User: The target is an HTH LytTR-type domain-containing protein from Ligilactobacillus equi, possibly just one domain of it: MKIRFKKVSGMKIGDIFVEISAREYNQQVQKLEVKLQEPNDINIKVDGRVVKILLKELESVEVLGDYLKLYPQGLLFRGTLSQFLTRLPLNFIQVSRSTVINLNFLQKVEPALSGNKIAKLYSGQPVSISRRYWKDVRERILQ
The starting binder is an antibody Fv: VH: EVQLVESGGGLVQPGGSLRLSCAASGFNSDLNTDHWVRQAPGKGLEWVAATAEEIDATTYADSVKGRFTISADTSKNTAYLQMNSLRAEDTAVYYCARRFYRPGTLTYYWGQGTLVTVSS VL: DIQMTQSPSSLSASVGDRVTITCRASQSIRYGLAWYQQKPGKAPKLLIYSASNLQSGVPSRFSGSRSGTDFTLTISSLQPEDFATYYCQQYYKGLTFGQGTKVEIK

Modelled complex:
Amino acid sequence: MKIRFKKVSGMKIGDIFVEISAREYNQQVQKLEVKLQEPNDINIKVDGRVVKILLKELESVEVLGDYLKLYPQGLLFRGTLSQFLTRLPLNFIQVSRSTVINLNFLQKVEPALSGNKIAKLYSGQPVSISRRYWKDVRERILQ
Amino acid sequence: EVQLVESGGGLVQPGGSLRLSCAASGFNSDLNTDHWVRQAPGKGLEWVAATAEEIDATTYADSVKGRFTISADTSKNTAYLQMNSLRAEDTAVYYCARRFYRPGTLTYYWGQGTLVTVSS
Amino acid sequence: DIQMTQSPSSLSASVGDRVTITCRASQSIRYGLAWYQQKPGKAPKLLIYSASNLQSGVPSRFSGSRSGTDFTLTISSLQPEDFATYYCQQYYKGLTFGQGTKVEIK
């Protein structure tokens, strides 16, 4: 298998186009396509070791200083929420400056006194949805 | 297992009203989004409206805003589409569809449709 | 609004043929795309979600793929029950259907 990089100066920064060229569509090509799909898991570095996170089990991510805390796993790793969100499937949505939730774990949404909303997750963990993010969250729930 | 059954379709004159119902069974979700999608004879699918009653949210296609009202009664597990000021171009088969957010599932369940005909 | 341009609008094929149908999104929708099959007088049936994930109970001859904003539904060996109209639908921001592709027997 040969891999060739082609620089396309008109392409947006961060966009990648992948073309698979082969004599025929076979099992080898199919395996490559599977590897290029969104992952079912991700690797993070915790205290110098690599830990695998199953995304279907990831309920939420919270910013704690320079770290991100994963729920329900309880793991902490160094990173930014914006960079980490780019690695997550579409069912993950930002609900505040400091928090991302997995919509597959969203049980219900309740009003709060501040004009914010409270997301109730299936674990029972309450998560604040700030006013600035509510429109996007609401739009996603309505899909 | 999961079923959606539409009712309330029929023949109505322009300017008239109809109320469609979508009765759901086999669901046990706390958060659902109910949709109405219509298909004019020989045409493609057109999304009409959505509601998520648990968050008190609705949204409508521009073609029906101000004329149609979507709602749901969670105690009856039923969604509704109130259609007022009906026009000939509203003639279509109306499908209800439901999406829910639970671990391990992502899909729309569809009803069989109910025909609405708007003509003199 | 995100526009979905589906092509072709119709095609004729024989049993056993490999059939491809494409949808192009007017902007990035990541993997927020579904494929539906609809037979006359029936509700749409979900085939593929998240661009490439096969819905439970759907035959493995159906597959979906993504290349940027271009999405492809492939039927590897067309069967008599596959003659139908196929729709793509984006669900990344709002909901938009493609105009459909009618697959007819040759």
Where do they meet?

Advisor: The heavy-chain loops surround the end of the target's last helix, at Ile141, Leu142 and the terminal Gln143, and reach across to Leu106 through Val109. The light chain lies beside target Leu88 and Leu90. Binder residues carry H: or L: for heavy or light chain, target residues have no prefix, and numbering is sequential along each chain. Every structure and outcome here is a computed prediction, with no laboratory measurement behind it. Each trial is made on and compared with the incumbent, the best design so far.

User: What does H:Ala52Arg do?

Advisor: It is predicted to bind far worse, so the starting design stays. In CDR-H2, H:Ala52 just grazes Ile141 and Leu142. The arginine variant cannot be placed reliably, but a long, charged side chain plausibly fits badly beside those hydrophobic residues.

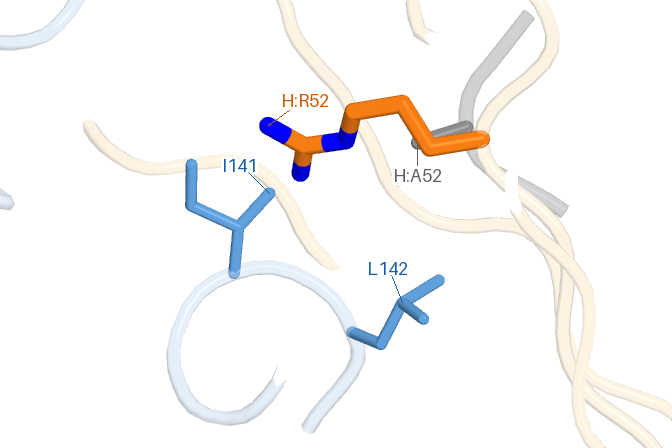
H:Ala52Arg near Ile141 and Leu142, with the old side chain gray, the new one orange and target residues blue. These views use one predicted model apiece and draw its polar contacts as dashes; the text goes by what most predictions agree on, which may be fewer bonds.

User: And H:Ile55Leu/L:Lys93Arg/L:Leu95Tyr?

Advisor: Predicted binding is far worse, and the set is dropped. H:Ile55 rests against Val109, Trp134 and Ile141, while the two light-chain residues only skim the target around Gln143. With three mutations and no dependable structure, none can be singled out.

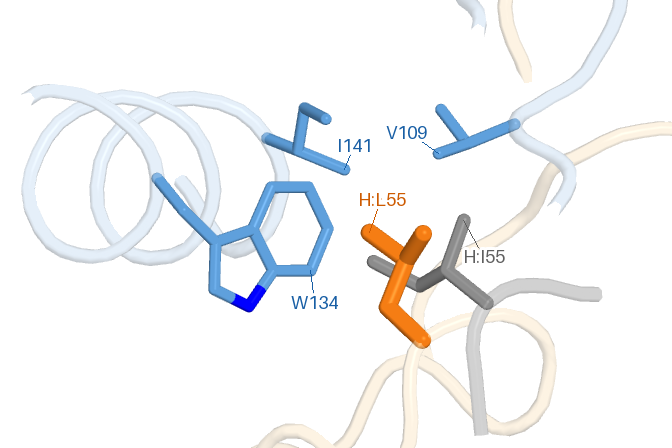
H:Ile55Leu with target Val109, Trp134 and Ile141.

User: What about H:Ala52Phe?

Advisor: This is predicted to bind worse and is not kept. The ring reaches Val109 and Ile141, but H:Ile55 loses Ile141 and H:Asp30 loses its hydrogen bond to Gln107. Together with the arginine result, this suggests that bulk here crowds out neighbouring contacts.

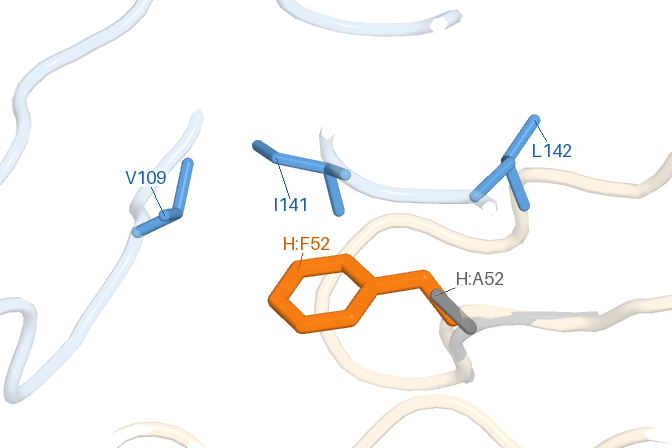
H:Ala52Phe beside target Val109, Ile141 and Leu142.

User: How does H:Ala57Gly fare?

Advisor: Predicted binding is about the same, so the incumbent stands. Alanine's methyl lies against Arg138 and Leu142, which glycine hardly reaches. That packing apparently matters little, or a new hydrogen bond from H:Tyr101 to the Ile141 backbone offsets it.

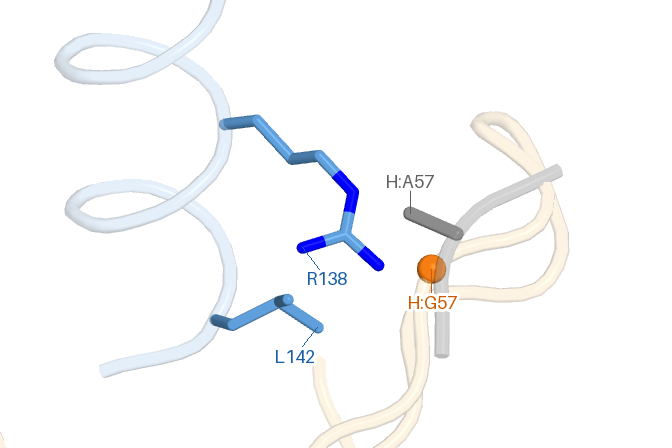
H:Ala57Gly with target Arg138 and Leu142.

User: And H:Leu31Phe?

Advisor: It makes little difference to predicted binding, and leucine stays. Both side chains cover Leu106 and Ile141 from CDR-H1. The ring adds Lys108, while H:Asp30 lets go of Gln107. Either hydrophobic residue seems to serve this patch.

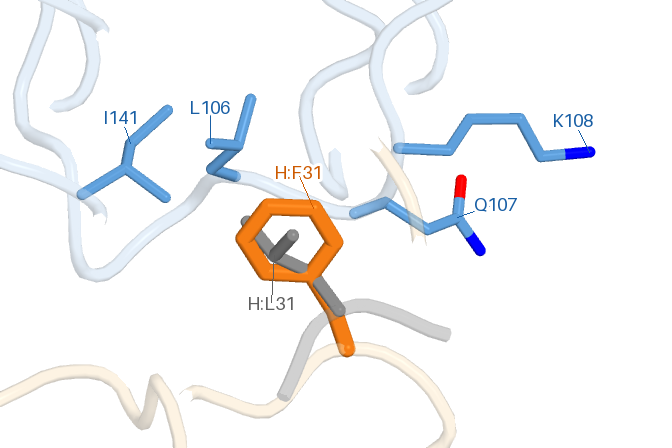
H:Leu31Phe among target Leu106, Gln107, Lys108 and Ile141.

User: What happens with H:Arg99Leu?

Advisor: The variant is predicted to bind worse and is set aside. From CDR-H3, H:Arg99 lies against Gln143 and hydrogen-bonds to its backbone. Leucine only brushes that residue and has no side-chain donor, probably leaving the polar chain end less well satisfied.

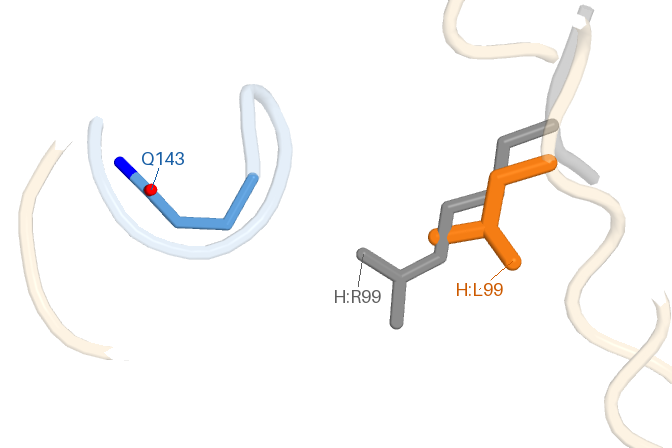
H:Arg99Leu next to target Gln143.

User: What of H:His35Asn/H:Glu54Leu/L:Tyr31Phe?

Advisor: Worse binding is predicted, so none is retained. H:Leu54 gains Lys108, and L:Phe31 adds Val34 and Gln37 to the tyrosine's contact with Glu38. However, H:Asn35 loses histidine's packing and backbone hydrogen bond at Gln143. That loss may outweigh the gains, though the trial does not isolate it.

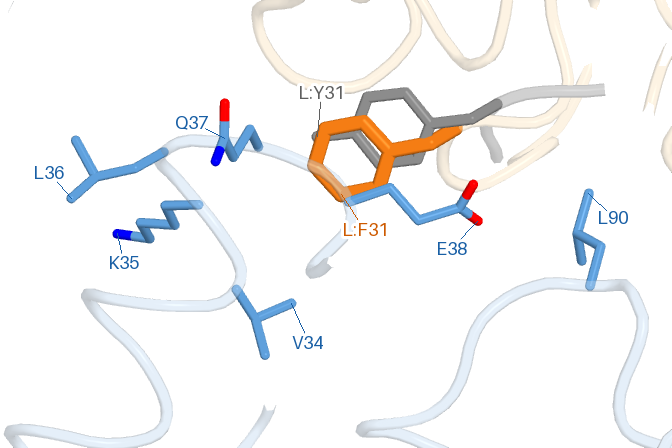
L:Tyr31Phe with target Val34 through Glu38 and Leu90.

User: And H:Ile55Arg?

Advisor: It is predicted to bind worse, leaving the incumbent in place. Arginine keeps Val109 and Ile141 but trades Trp134 for Leu106 and Lys108. The binder repositions, and H:Leu31 loses Leu106. A compact, branched isoleucine seems to fit this hydrophobic patch better than a long, charged chain.

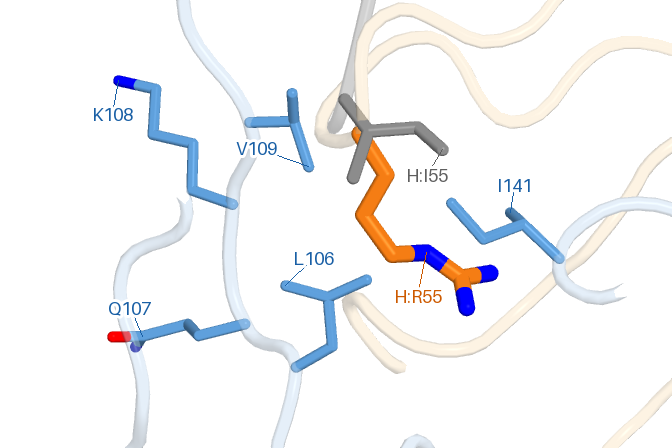
H:Ile55Arg near target Leu106 through Val109 and Ile141, with the old binder overlaid on the new pose.

User: What does H:Arg102Pro do?

Advisor: It is predicted to bind better and becomes the incumbent. Arginine leaned on Tyr122, whereas proline settles against Phe105, Leu106 and Gln107. H:Asp30 trades Gln107 for Lys108, H:Leu31 also reaches Lys108, and H:His35 gains a hydrogen bond to the Leu142 backbone. Proline restricts its own backbone, which may hold CDR-H3 in a shape that suits this surface.

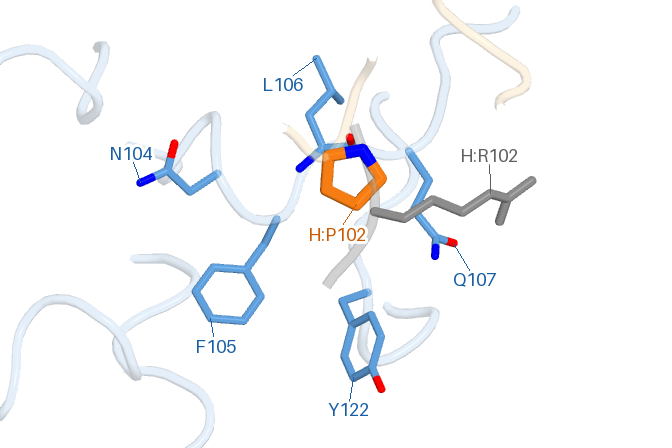
H:Arg102Pro with target Asn104 through Gln107 and Tyr122.

User: How about H:Asp30Ala/H:Thr58Ser/L:Tyr91Trp?

Advisor: Predicted binding is essentially unchanged, and the set is not adopted. H:Ala30 still meets Lys108, and H:Ser58 grazes Leu142 as threonine did. L:Tyr91 scarcely reached Gln143, while tryptophan lies against Leu90 and Arg140. The added contact brings no net benefit in this combination.

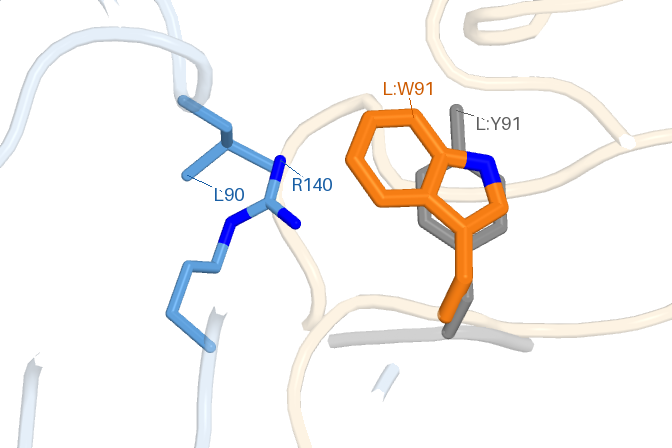
L:Tyr91Trp beside target Leu90 and Arg140, with the old binder overlaid on the new pose.

User: And H:Thr51Pro?

Advisor: That is predicted to bind far worse and is discarded. Threonine only skims Leu142, and the variant has no reliable placement, so contacts do not explain the drop. Proline removes a backbone hydrogen-bond donor and may distort the base of CDR-H2.

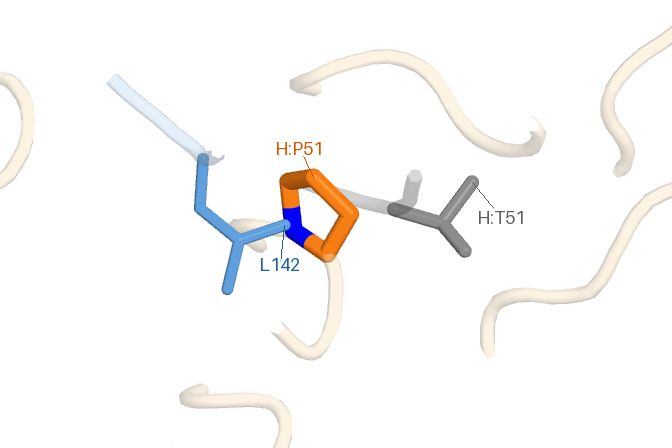
H:Thr51Pro near target Leu142, with the variant overlaid on the earlier pose.

User: What about H:Tyr108Ile?

Advisor: Better binding is predicted, and it joins H:Pro102 in the incumbent. Tyrosine touched Gln143 and hydrogen-bonded to its backbone, whereas isoleucine makes no lasting contact. H:Tyr101 exchanges Leu106 for Leu103, H:Pro102 loses Phe105, and H:His35 loses its bond to Leu142. These contacts do not explain the gain; an effect on CDR-H3 shape is possible.

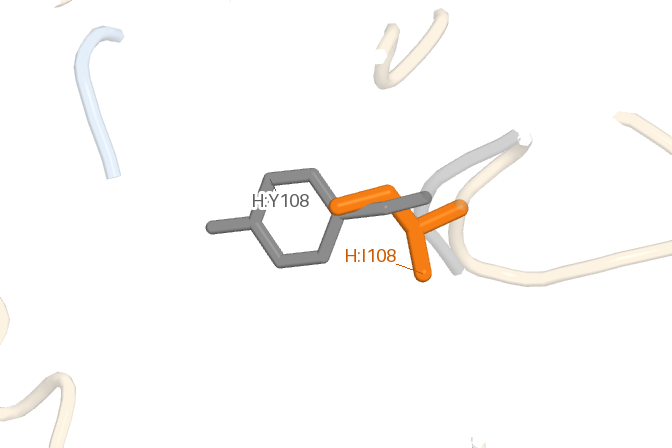
H:Tyr108Ile with the old binder overlaid on the new pose and no target residue close enough to draw.

User: And H:Asp30Glu/L:Tyr31Asp/L:Gly94Lys?

Advisor: The trio is predicted to bind better, and all three enter the incumbent. H:Asp30 by now only brushes Gln107 and Lys108, while the longer glutamate forms a salt bridge with Lys108. L:Asp31 gives up tyrosine's contact with Glu38 for Pro89 and Leu90, hydrogen-bonding to the Leu90 backbone. L:Lys94 has no persistent partner where glycine grazed Gln143. The new polar contacts plausibly outweigh L:Arg30 coming near the similarly charged Arg140, but the credit cannot be divided.

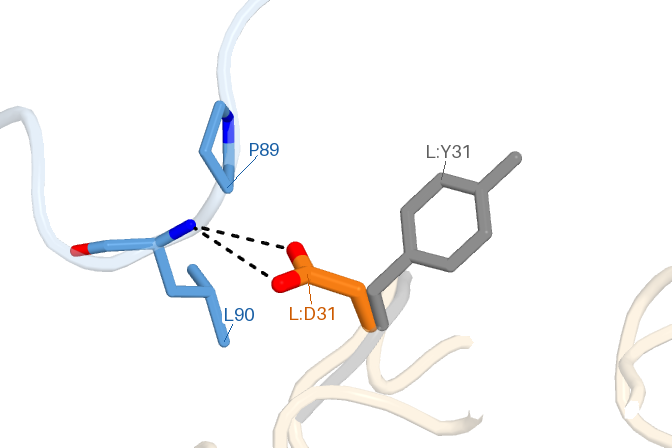
L:Tyr31Asp beside target Pro89 and Leu90, with the old binder overlaid on the new pose.

User: What comes of H:Thr33Arg/L:Asp31Phe/L:Tyr91Arg?

Advisor: It is predicted to bind far worse, so the incumbent holds. H:Arg33 bonds to the Gln143 backbone in place of threonine's bond to the Ile141 backbone. The binder moves, and H:His35 loses Gln143. L:Phe31 lacks aspartate's bond to Leu90, while L:Arg91 stays marginal. Arginine may displace the histidine from its partner, though any of the mutations could contribute.

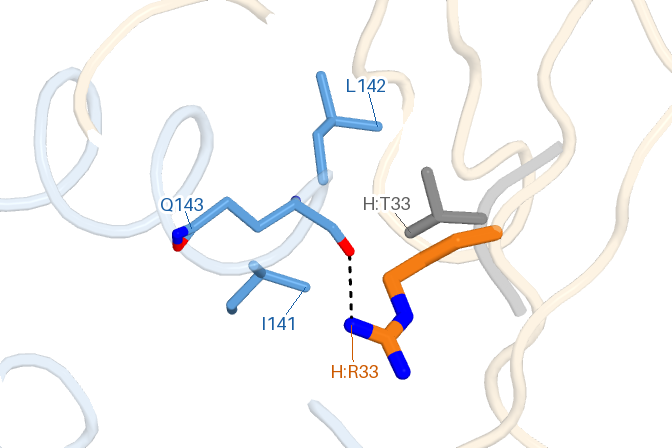
H:Thr33Arg near target Ile141, Leu142 and Gln143, with the old binder overlaid on the new pose.

User: And H:Leu31Gly/L:Arg30Phe/L:Tyr92Asp?

Advisor: Far worse binding is predicted, and none is kept. Glycine forfeits leucine's contacts with Leu106, Lys108 and Ile141. L:Phe30 loses arginine's bond to the Leu88 backbone, and both light-chain positions leave Leu90. The binder sits differently, and the Lys108 salt bridge breaks. Uncovering two hydrophobic patches at once is a likely cause.

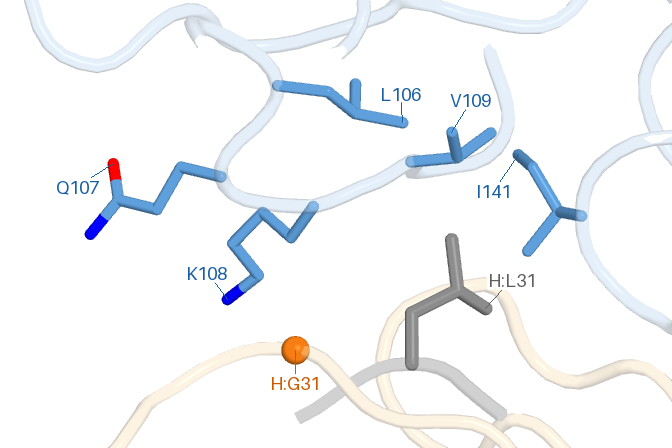
H:Leu31Gly with target Leu106 through Val109 and Ile141.

User: How does H:His35Leu/H:Pro103Val/H:Thr105Trp fare?

Advisor: This set is predicted to bind worse and is dropped. Where threonine had no stable contact, H:Trp105 spreads over Leu90, Asn91, Leu103, Asn104 and Arg140. But H:Val103 loosens proline's contact with Asn104, and H:Leu35 loses the bond to Gln143. Both sets that replace H:His35 fall behind, which suggests that it matters, without proving so.

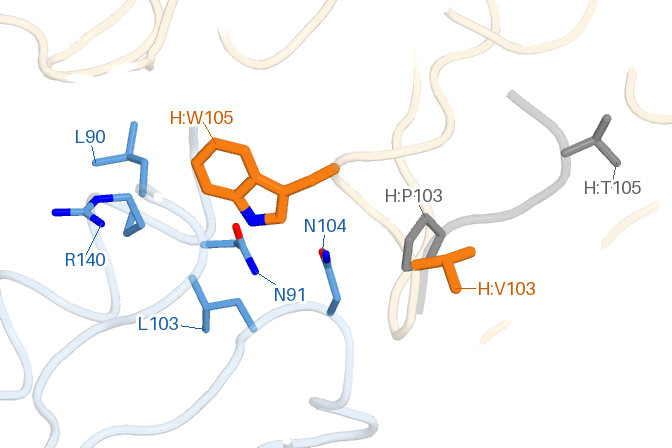
H:Thr105Trp/H:Pro103Val near target Leu90, Asn91, Leu103, Asn104 and Arg140, with the old binder overlaid on the new pose.

User: What about H:Thr58Trp?

Advisor: Predicted binding hardly changes, and threonine stays. Either residue only grazes Leu142, so the side chain probably points away from the interface.

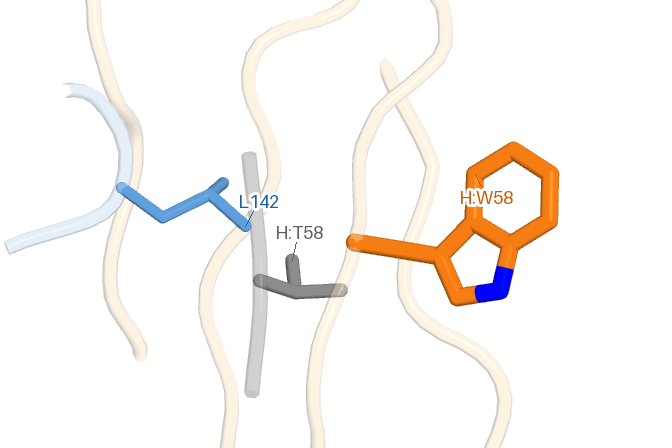
H:Thr58Trp near target Leu142.

User: Which design is best overall?

Advisor: The incumbent carrying H:Asp30Glu/H:Arg102Pro/H:Tyr108Ile/L:Tyr31Asp/L:Gly94Lys is predicted to bind far better than the start, and its interface is modelled with confidence. Its sequence is: VH: EVQLVESGGGLVQPGGSLRLSCAASGFNSELNTDHWVRQAPGKGLEWVAATAEEIDATTYADSVKGRFTISADTSKNTAYLQMNSLRAEDTAVYYCARRFYPPGTLTIYWGQGTLVTVSS VL: DIQMTQSPSSLSASVGDRVTITCRASQSIRDGLAWYQQKPGKAPKLLIYSASNLQSGVPSRFSGSRSGTDFTLTISSLQPEDFATYYCQQYYKKLTFGQGTKVEIK

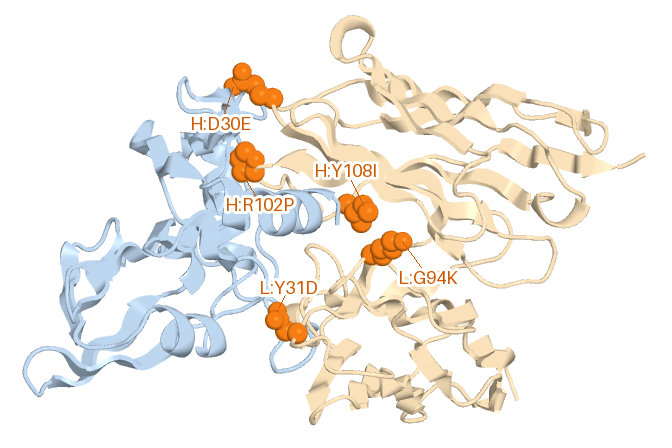
The whole final complex, with the target pale blue, the binder pale orange and side chains that differ from the start as orange spheres.

User: What does this target want from a binder?

Advisor: The predictions favor hydrogen-bond donors around the backbone at the target's end: H:His35 and H:Arg99 for Gln143, and H:Thr33 and H:Tyr101 for Ile141. Beside them they favor hydrophobic cover, with leucine or phenylalanine at H:31 over Leu106 and Ile141, and H:Ile55 against Val109, Trp134 and Ile141. In CDR-H3, H:Pro102 and H:Ile108 each improve predicted binding as single mutations, the latter apparently indirectly.

At the edges, the evidence comes only from combined mutations. It favors H:Glu30 opposite Lys108, and L:Arg30, L:Asp31 and L:Tyr92 supplying hydrogen bonds and packing along the Leu88 to Leu90 loop.

The predictions disfavor bulk at H:52, proline at H:51, arginine at H:55 and leucine at H:99. Extra aromatic contact does not appear to compensate for disturbing the hydrophobic patch or the hydrogen bond from H:His35 to Gln143.